Student: The target is the Ig-like V-type domain of human butyrophilin subfamily 1 member A1.

Target sequence: PHISMQVQENGEICLECTSVGWYPEPQVQWRTSKGEKFPSTSESRNPDEEGLFTVAASVIIRDTSAKNVSCYIQNLLLGQEKKVEIS

Starting minibinder: SELRRVIVTFERLFRRVRHIASPDFVEGSENHLAVMRELAAMGPPSSAELRRLNRNAIVIGRRLIARMRRILN

The two are predicted to dock like this:
């Protein structure tokens, strides 16, 4: 999984999380370092040639604590989870 | 089982492919190997939904195997 951060012209921060190769479709959860959960601003899920899903999700936040946010990609049916942090 | 046979073939090819394939293909293949292993660990599928998940996972696994063979060719 990959995560990126861009500061927008209005001062808001856009975080984007992407991950490839999921079956079935995964869920995305954003969490602060303190464990607070919040939803994506947008999400997309698209199957590839083999039938595996690529997920892309973003959040837009105004808080300077954006660097303490992680993206979790989860297959809740099979109990699989991957975490990605801003490095 | 068919799923376990797919896992064995997948693992054998992926050992070679993981060193030369794109990062996205490697990530997707590792993810799907984990899915197949988890499904196999549950034992024989006991519901229509689990049978469907197993069948679809096998189909995807075979497609990934075919791509691995093309990469190695």

Tutor: Every structure and every effect on binding here is computed rather than measured.

Student: The first trial is D24E, in the binder's second helix, where D24 rests against the target's V20. Quick check on the prediction: gain, loss, or wash?

Tutor: A wash, so the starting sequence remains the working design. E24 only grazes V20, which suggests that this contact contributes little.

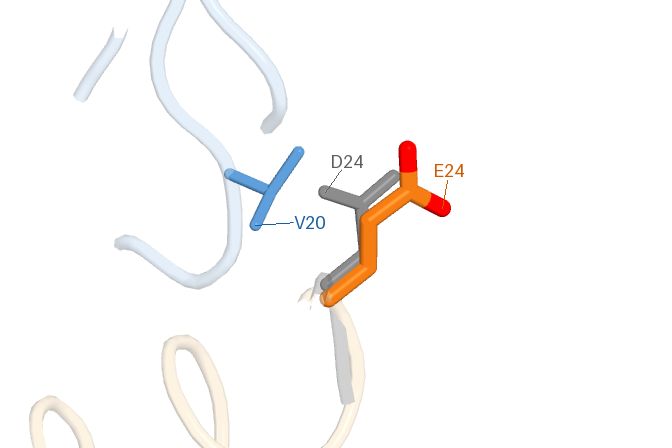
D24E beside the target's V20, with the old side chain gray, the new one orange and target residues blue. These views use one predicted model apiece and draw its polar contacts as dashes; a bond that most other predictions lack is treated as absent in the text.

Student: Next come E27M and N56F together. The binder's E27 touches the target's P1 and V20 and hydrogen-bonds to S19, while N56, in the third helix, packs against and hydrogen-bonds to the target's Y23. Does this variant lose or gain predicted affinity?

Tutor: It loses predicted affinity. M27 just brushes the target's P1, V20 and K82, and F56 lies against Y23 without the hydrogen bond. The binder's V35 and L53 make new contacts with Y23, but these may not compensate for the lost polar bonds. Neither replacement can be blamed separately.

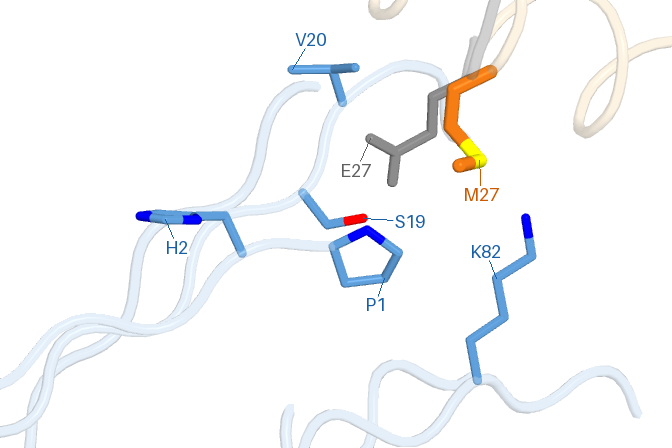
E27M near the target's P1, S19, V20 and K82.

Student: L64, in the binder's third helix, sits against the target's E50 and L52. If L64K were the only difference from the working design, would predicted binding remain the same?

Tutor: No, it would decrease. K64 keeps both contacts and even forms a salt bridge with E50. Leucine probably suits the nonpolar L52 better, and partly burying a charge can cost more than a salt bridge repays.

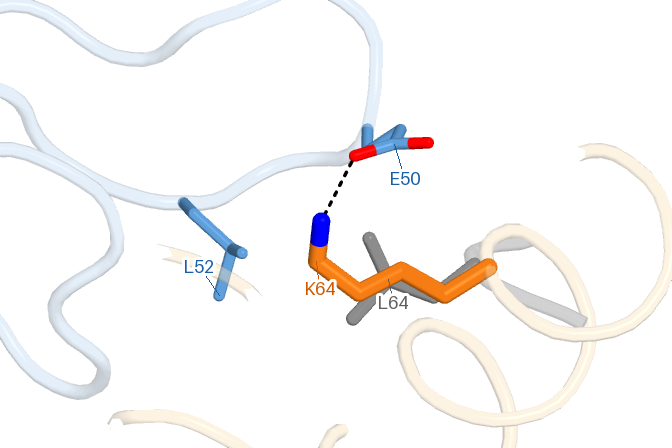
L64K with the target's E50 and L52.

Student: The binder's L53 touches the target's Y23 and L77, and its R63 lies along the target's E50, hydrogen-bonding to that backbone. In which direction do L53P and R63E together push predicted binding?

Tutor: Sharply downward. P53 keeps L77 but loses Y23, and E63 stays against E50 without the hydrogen bond. Proline may disrupt the third helix, and glutamate may repel E50, but their shares cannot be separated.

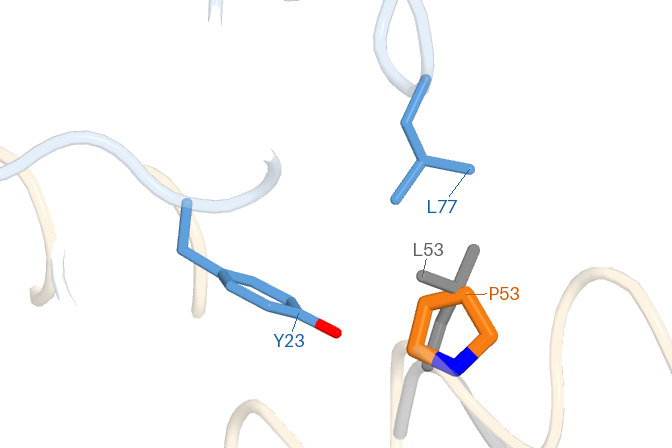
L53P with the target's Y23 and L77.

Student: Back to the binder's L64, against the target's E50 and L52. Is L64F a predicted gain, loss, or wash?

Tutor: A loss. F64 finds no stable contact, and the binder shifts, rearranging the contacts of its second helix. With lysine also unfavorable, the position seems to need leucine's shape as well as its nonpolar character.

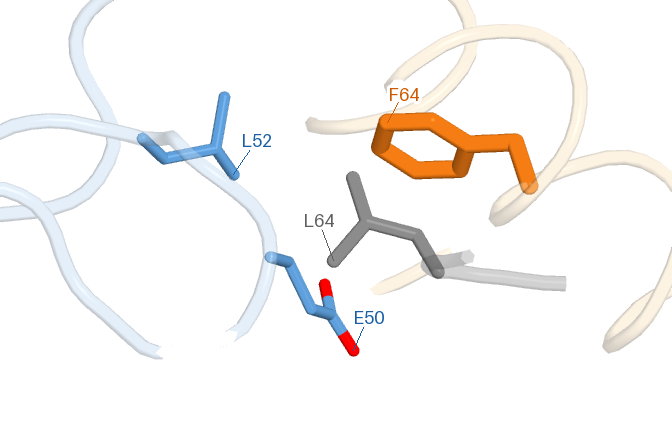
L64F near the target's E50 and L52.

Student: Now E27P with N31F, both in the binder's second helix. E27 contacts the target's P1, S19 and V20, and N31 hydrogen-bonds to the target's K82 and V20 backbone. Is affinity expected to rise or fall?

Tutor: It is expected to fall steeply. The binder no longer has a reliable predicted placement, so I cannot describe new contacts. A helix-breaking proline, a bulky ring replacing a small polar group, or both could be responsible.

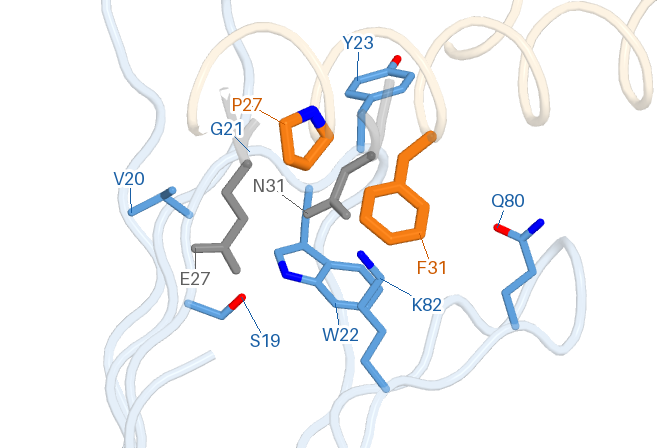
E27P and N31F near the target's S19 to Y23, Q80 and K82.

Student: R67, late in the binder's third helix, forms a salt bridge with the target's E50. With R67Q as the only change, would predicted binding hold?

Tutor: No, it would weaken. Q67 has no lasting contact with the target. Glutamine is shorter and uncharged, so losing the salt bridge is the likely cause.

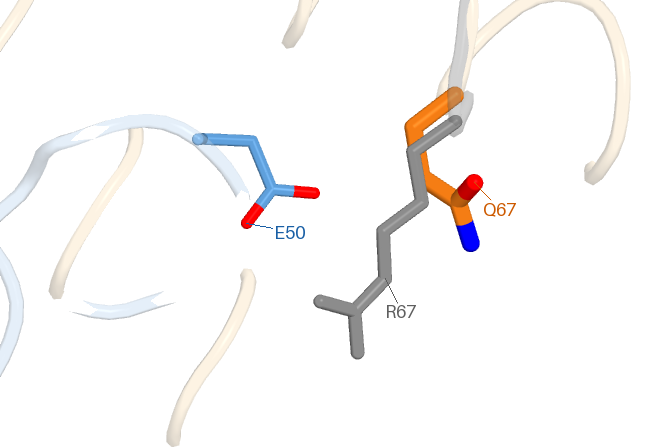
R67Q near the target's E50.

Student: E38, in the binder's second helix, only skims the target's L78 and Q80. Which way does E38K move predicted binding?

Tutor: It stays about where it is, and the working design is unchanged. K38 settles against L78 and the binder's V35 reaches the target's Y23, while E27 and L53 give up some contacts. The sign of the charge seems to matter little here.

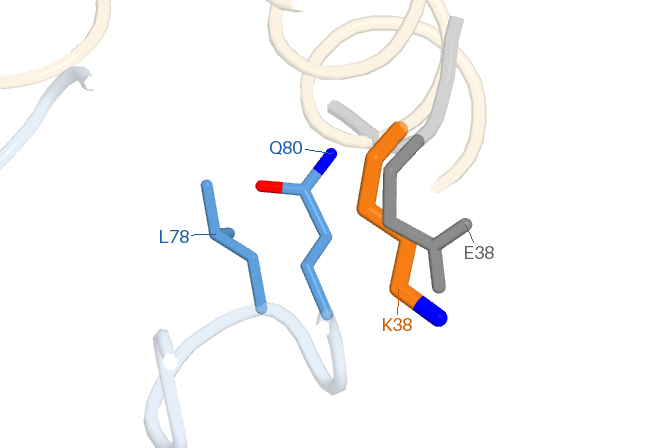
E38K with the target's L78 and Q80.

Student: I60, in the binder's third helix, nestles against the target's Y23, G51 and L52. What is the prediction for I60K: gain, loss, or wash?

Tutor: A wash, and it is not kept. K60 touches the same residues, and the binder's R67 adds a salt bridge with the target's E49. Lysine's long hydrocarbon stem can probably stand in for isoleucine here.

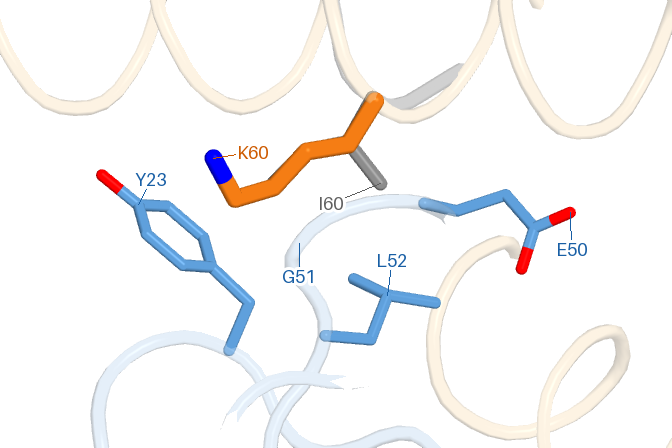
I60K among the target's Y23, E50, G51 and L52.

Student: V35, in the binder's second helix, touches the target's L78. Does the V35D variant lose or gain predicted affinity?

Tutor: It loses predicted affinity. D35 still meets L78, as the binder's E38 now does too. Aspartate has very little nonpolar surface, so it probably presses its charge against a leucine that cannot compensate for the water displaced.

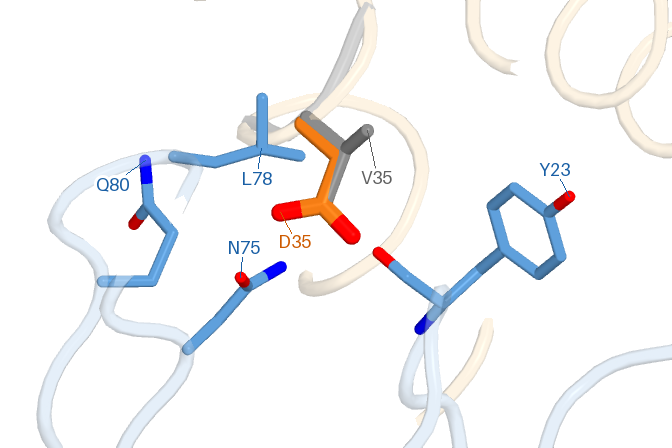
V35D near the target's Y23, N75, L78 and Q80.

Student: H32, in the binder's second helix, lies against the target's L52, while N54, in the third, has no regular contact with the target. If H32L and N54E were the only differences, would predicted binding remain the same?

Tutor: No, it would increase, and this becomes the working design. L32 touches both L52 and Y23 on the target, while E54 stays out of contact. The binder's V35 reaches Y23, E38 settles on L78, and E27 trades its earlier contacts for a salt bridge with the target's K82. Better nonpolar packing by L32 is a plausible explanation, though the trial does not separate it from N54E.

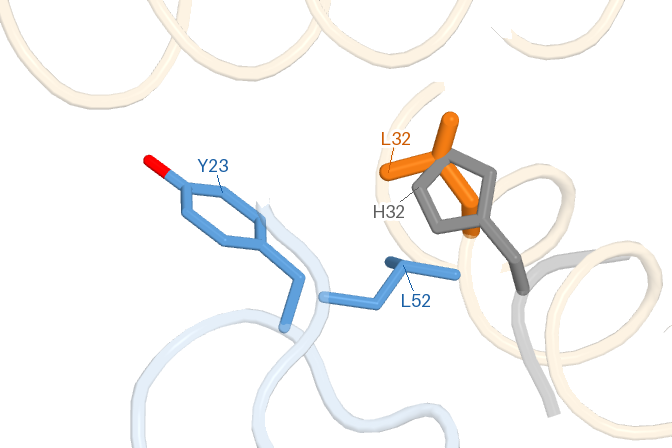
H32L with the target's Y23 and L52.

Student: In this working design, the binder's E38 rests on the target's L78. In which direction does E38Y push predicted binding?

Tutor: Upward, so Y38 joins L32 and E54 in the working design. It covers the target's L77 as well as L78. A broad ring likely shields these leucines better than glutamate does, or than lysine did in the earlier design.

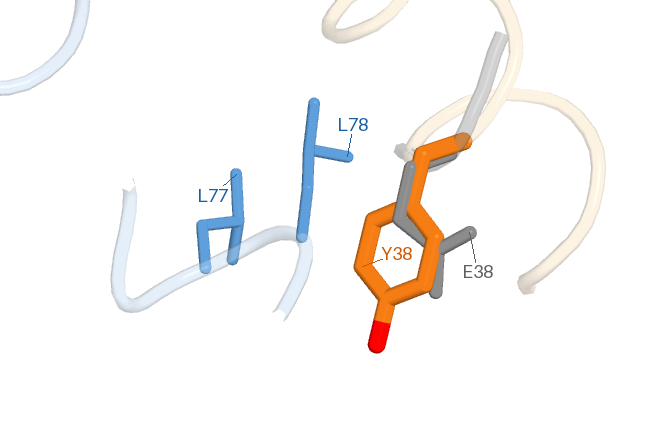
E38Y with the target's L77 and L78.

Student: L3 and T9, in the binder's first helix, make no consistent contact with the target. Are L3I and T9E together a predicted gain, loss, or wash?

Tutor: A wash, and neither is kept. Both stay away from the target, which probably explains it. The binder's A57 now touches the target's Y23, with no evident benefit.

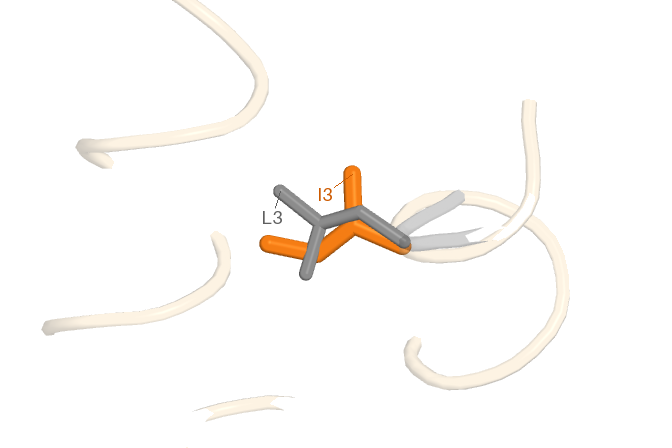
L3I, with no target residue close enough to be drawn.

Student: The binder's N31 now hydrogen-bonds to the backbone of the target's G21. Does N31L lose or gain predicted affinity relative to the working design?

Tutor: Neither, so N31 stays. L31 gives up the hydrogen bond and leans on the target's W22 instead. The nonpolar contact may roughly replace the polar one.

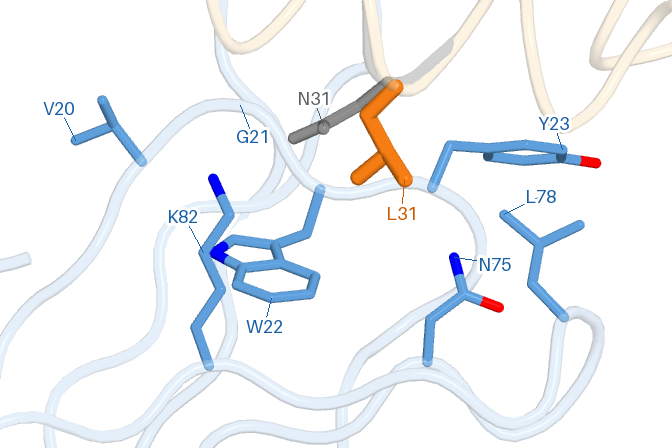
N31L near the target's V20, G21, W22 and Y23.

Student: The binder's N56 rests against the target's Y23, and T9 is away from the interface. With just T9E and N56D, would predicted binding remain the same?

Tutor: Yes, about the same, and neither is carried forward. E9 makes no stable contact. D56 keeps the packing and hydrogen-bonds to Y23, but the binder's L53 loses its backbone hydrogen bond to that tyrosine, so the effects may cancel.

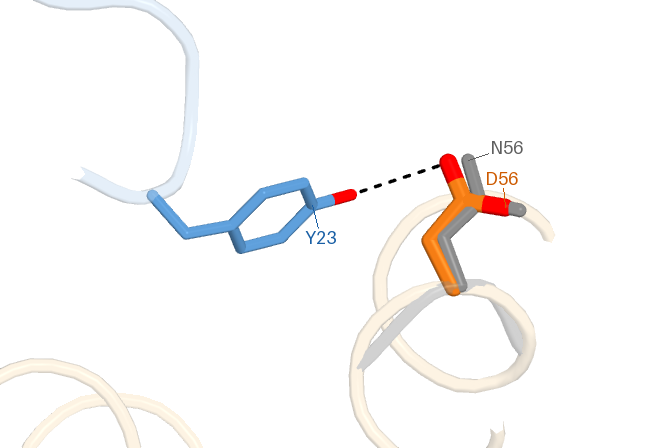
N56D with the target's Y23.

Student: The binder's N56 touches the target's Y23, and I60 now contacts Y23, E50, G51 and L52. Where do N56I and I60Y together send predicted binding?

Tutor: Far downward, with no trustworthy placement of the binder left to inspect. Tyrosine may be too wide for a space that accepts isoleucine or lysine, or branched I56 may crowd Y23. The trial cannot tell these apart.

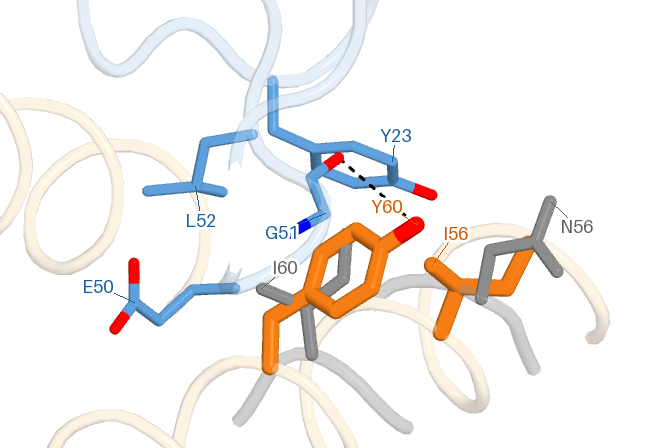
N56I and I60Y near the target's Y23, E50, G51 and L52.

Student: The binder's R63 lies along the target's E50 and hydrogen-bonds to its backbone. R63K: predicted gain, loss, or wash?

Tutor: A wash, so R63 stays. K63 still lies against E50 but lacks the hydrogen bond. That bond seems dispensable, at least when a long, positive side chain remains.

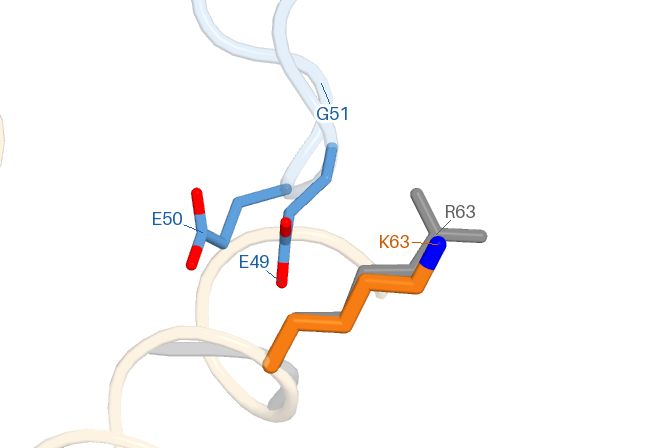
R63K near the target's E49, E50 and G51.

Student: The binder's L32 fits against the target's Y23 and L52. Is L32F expected to lose or gain affinity?

Tutor: It is expected to lose affinity. F32 touches the same residues, but the binder's N31 loses its hydrogen bond to the target's G21, and I60 loses contact with E50. The larger ring probably nudges its neighbors out of place.

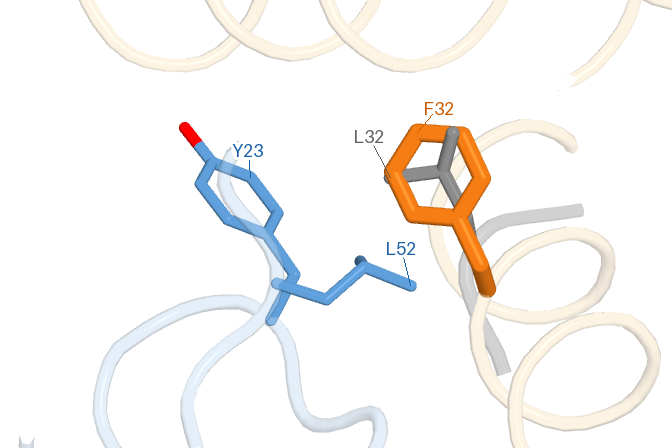
L32F with the target's Y23 and L52.

Student: Which design comes out best overall?

Tutor: The working design carrying H32L, E38Y and N54E. It is predicted to bind far better than the start, and its interface is modelled with confidence.

Final sequence: SELRRVIVTFERLFRRVRHIASPDFVEGSENLLAVMRYLAAMGPPSSAELRRLERNAIVIGRRLIARMRRILN

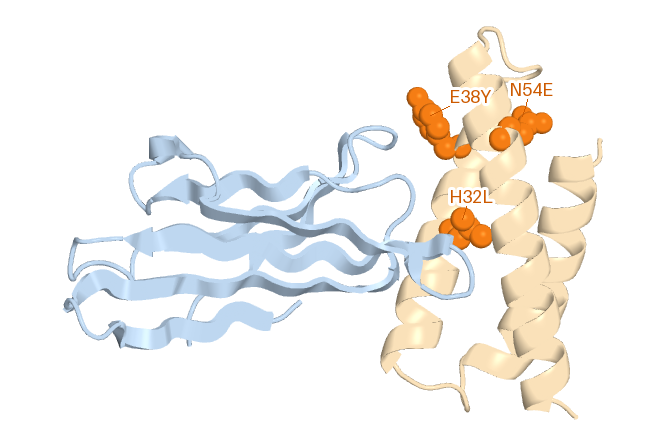
The final complex, with the target pale blue, the binder pale orange and the side chains that differ from the start shown as orange spheres.

Student: So what does this target want from a binder?

Tutor: The predictions favor a well-fitted nonpolar surface, on the binder's second and third helices, over the target's Y23, L52, L77 and L78. That means leucine at binder positions 32 and 64, nonpolar valine at 35, and tyrosine at 38 to span L77 and L78. Binder residues L53, N56 and I60 complete the packing around Y23, with lysine tolerated at 60 and aspartate at 56.

Around that core, they favor arginine at 67 to pair with the target's E50, and accept arginine or lysine at 63. The binder's E27 pairs with the target's K82, though it is never tested alone, while 31 takes asparagine or leucine and 24 takes either acid.

They disfavor phenylalanine at 32 or 64, lysine at 64, aspartate at 35 and glutamine at 67. Prolines in the contacting helices and aromatic rings at 31, 56 or 60 also look risky, although that evidence comes only from paired replacements.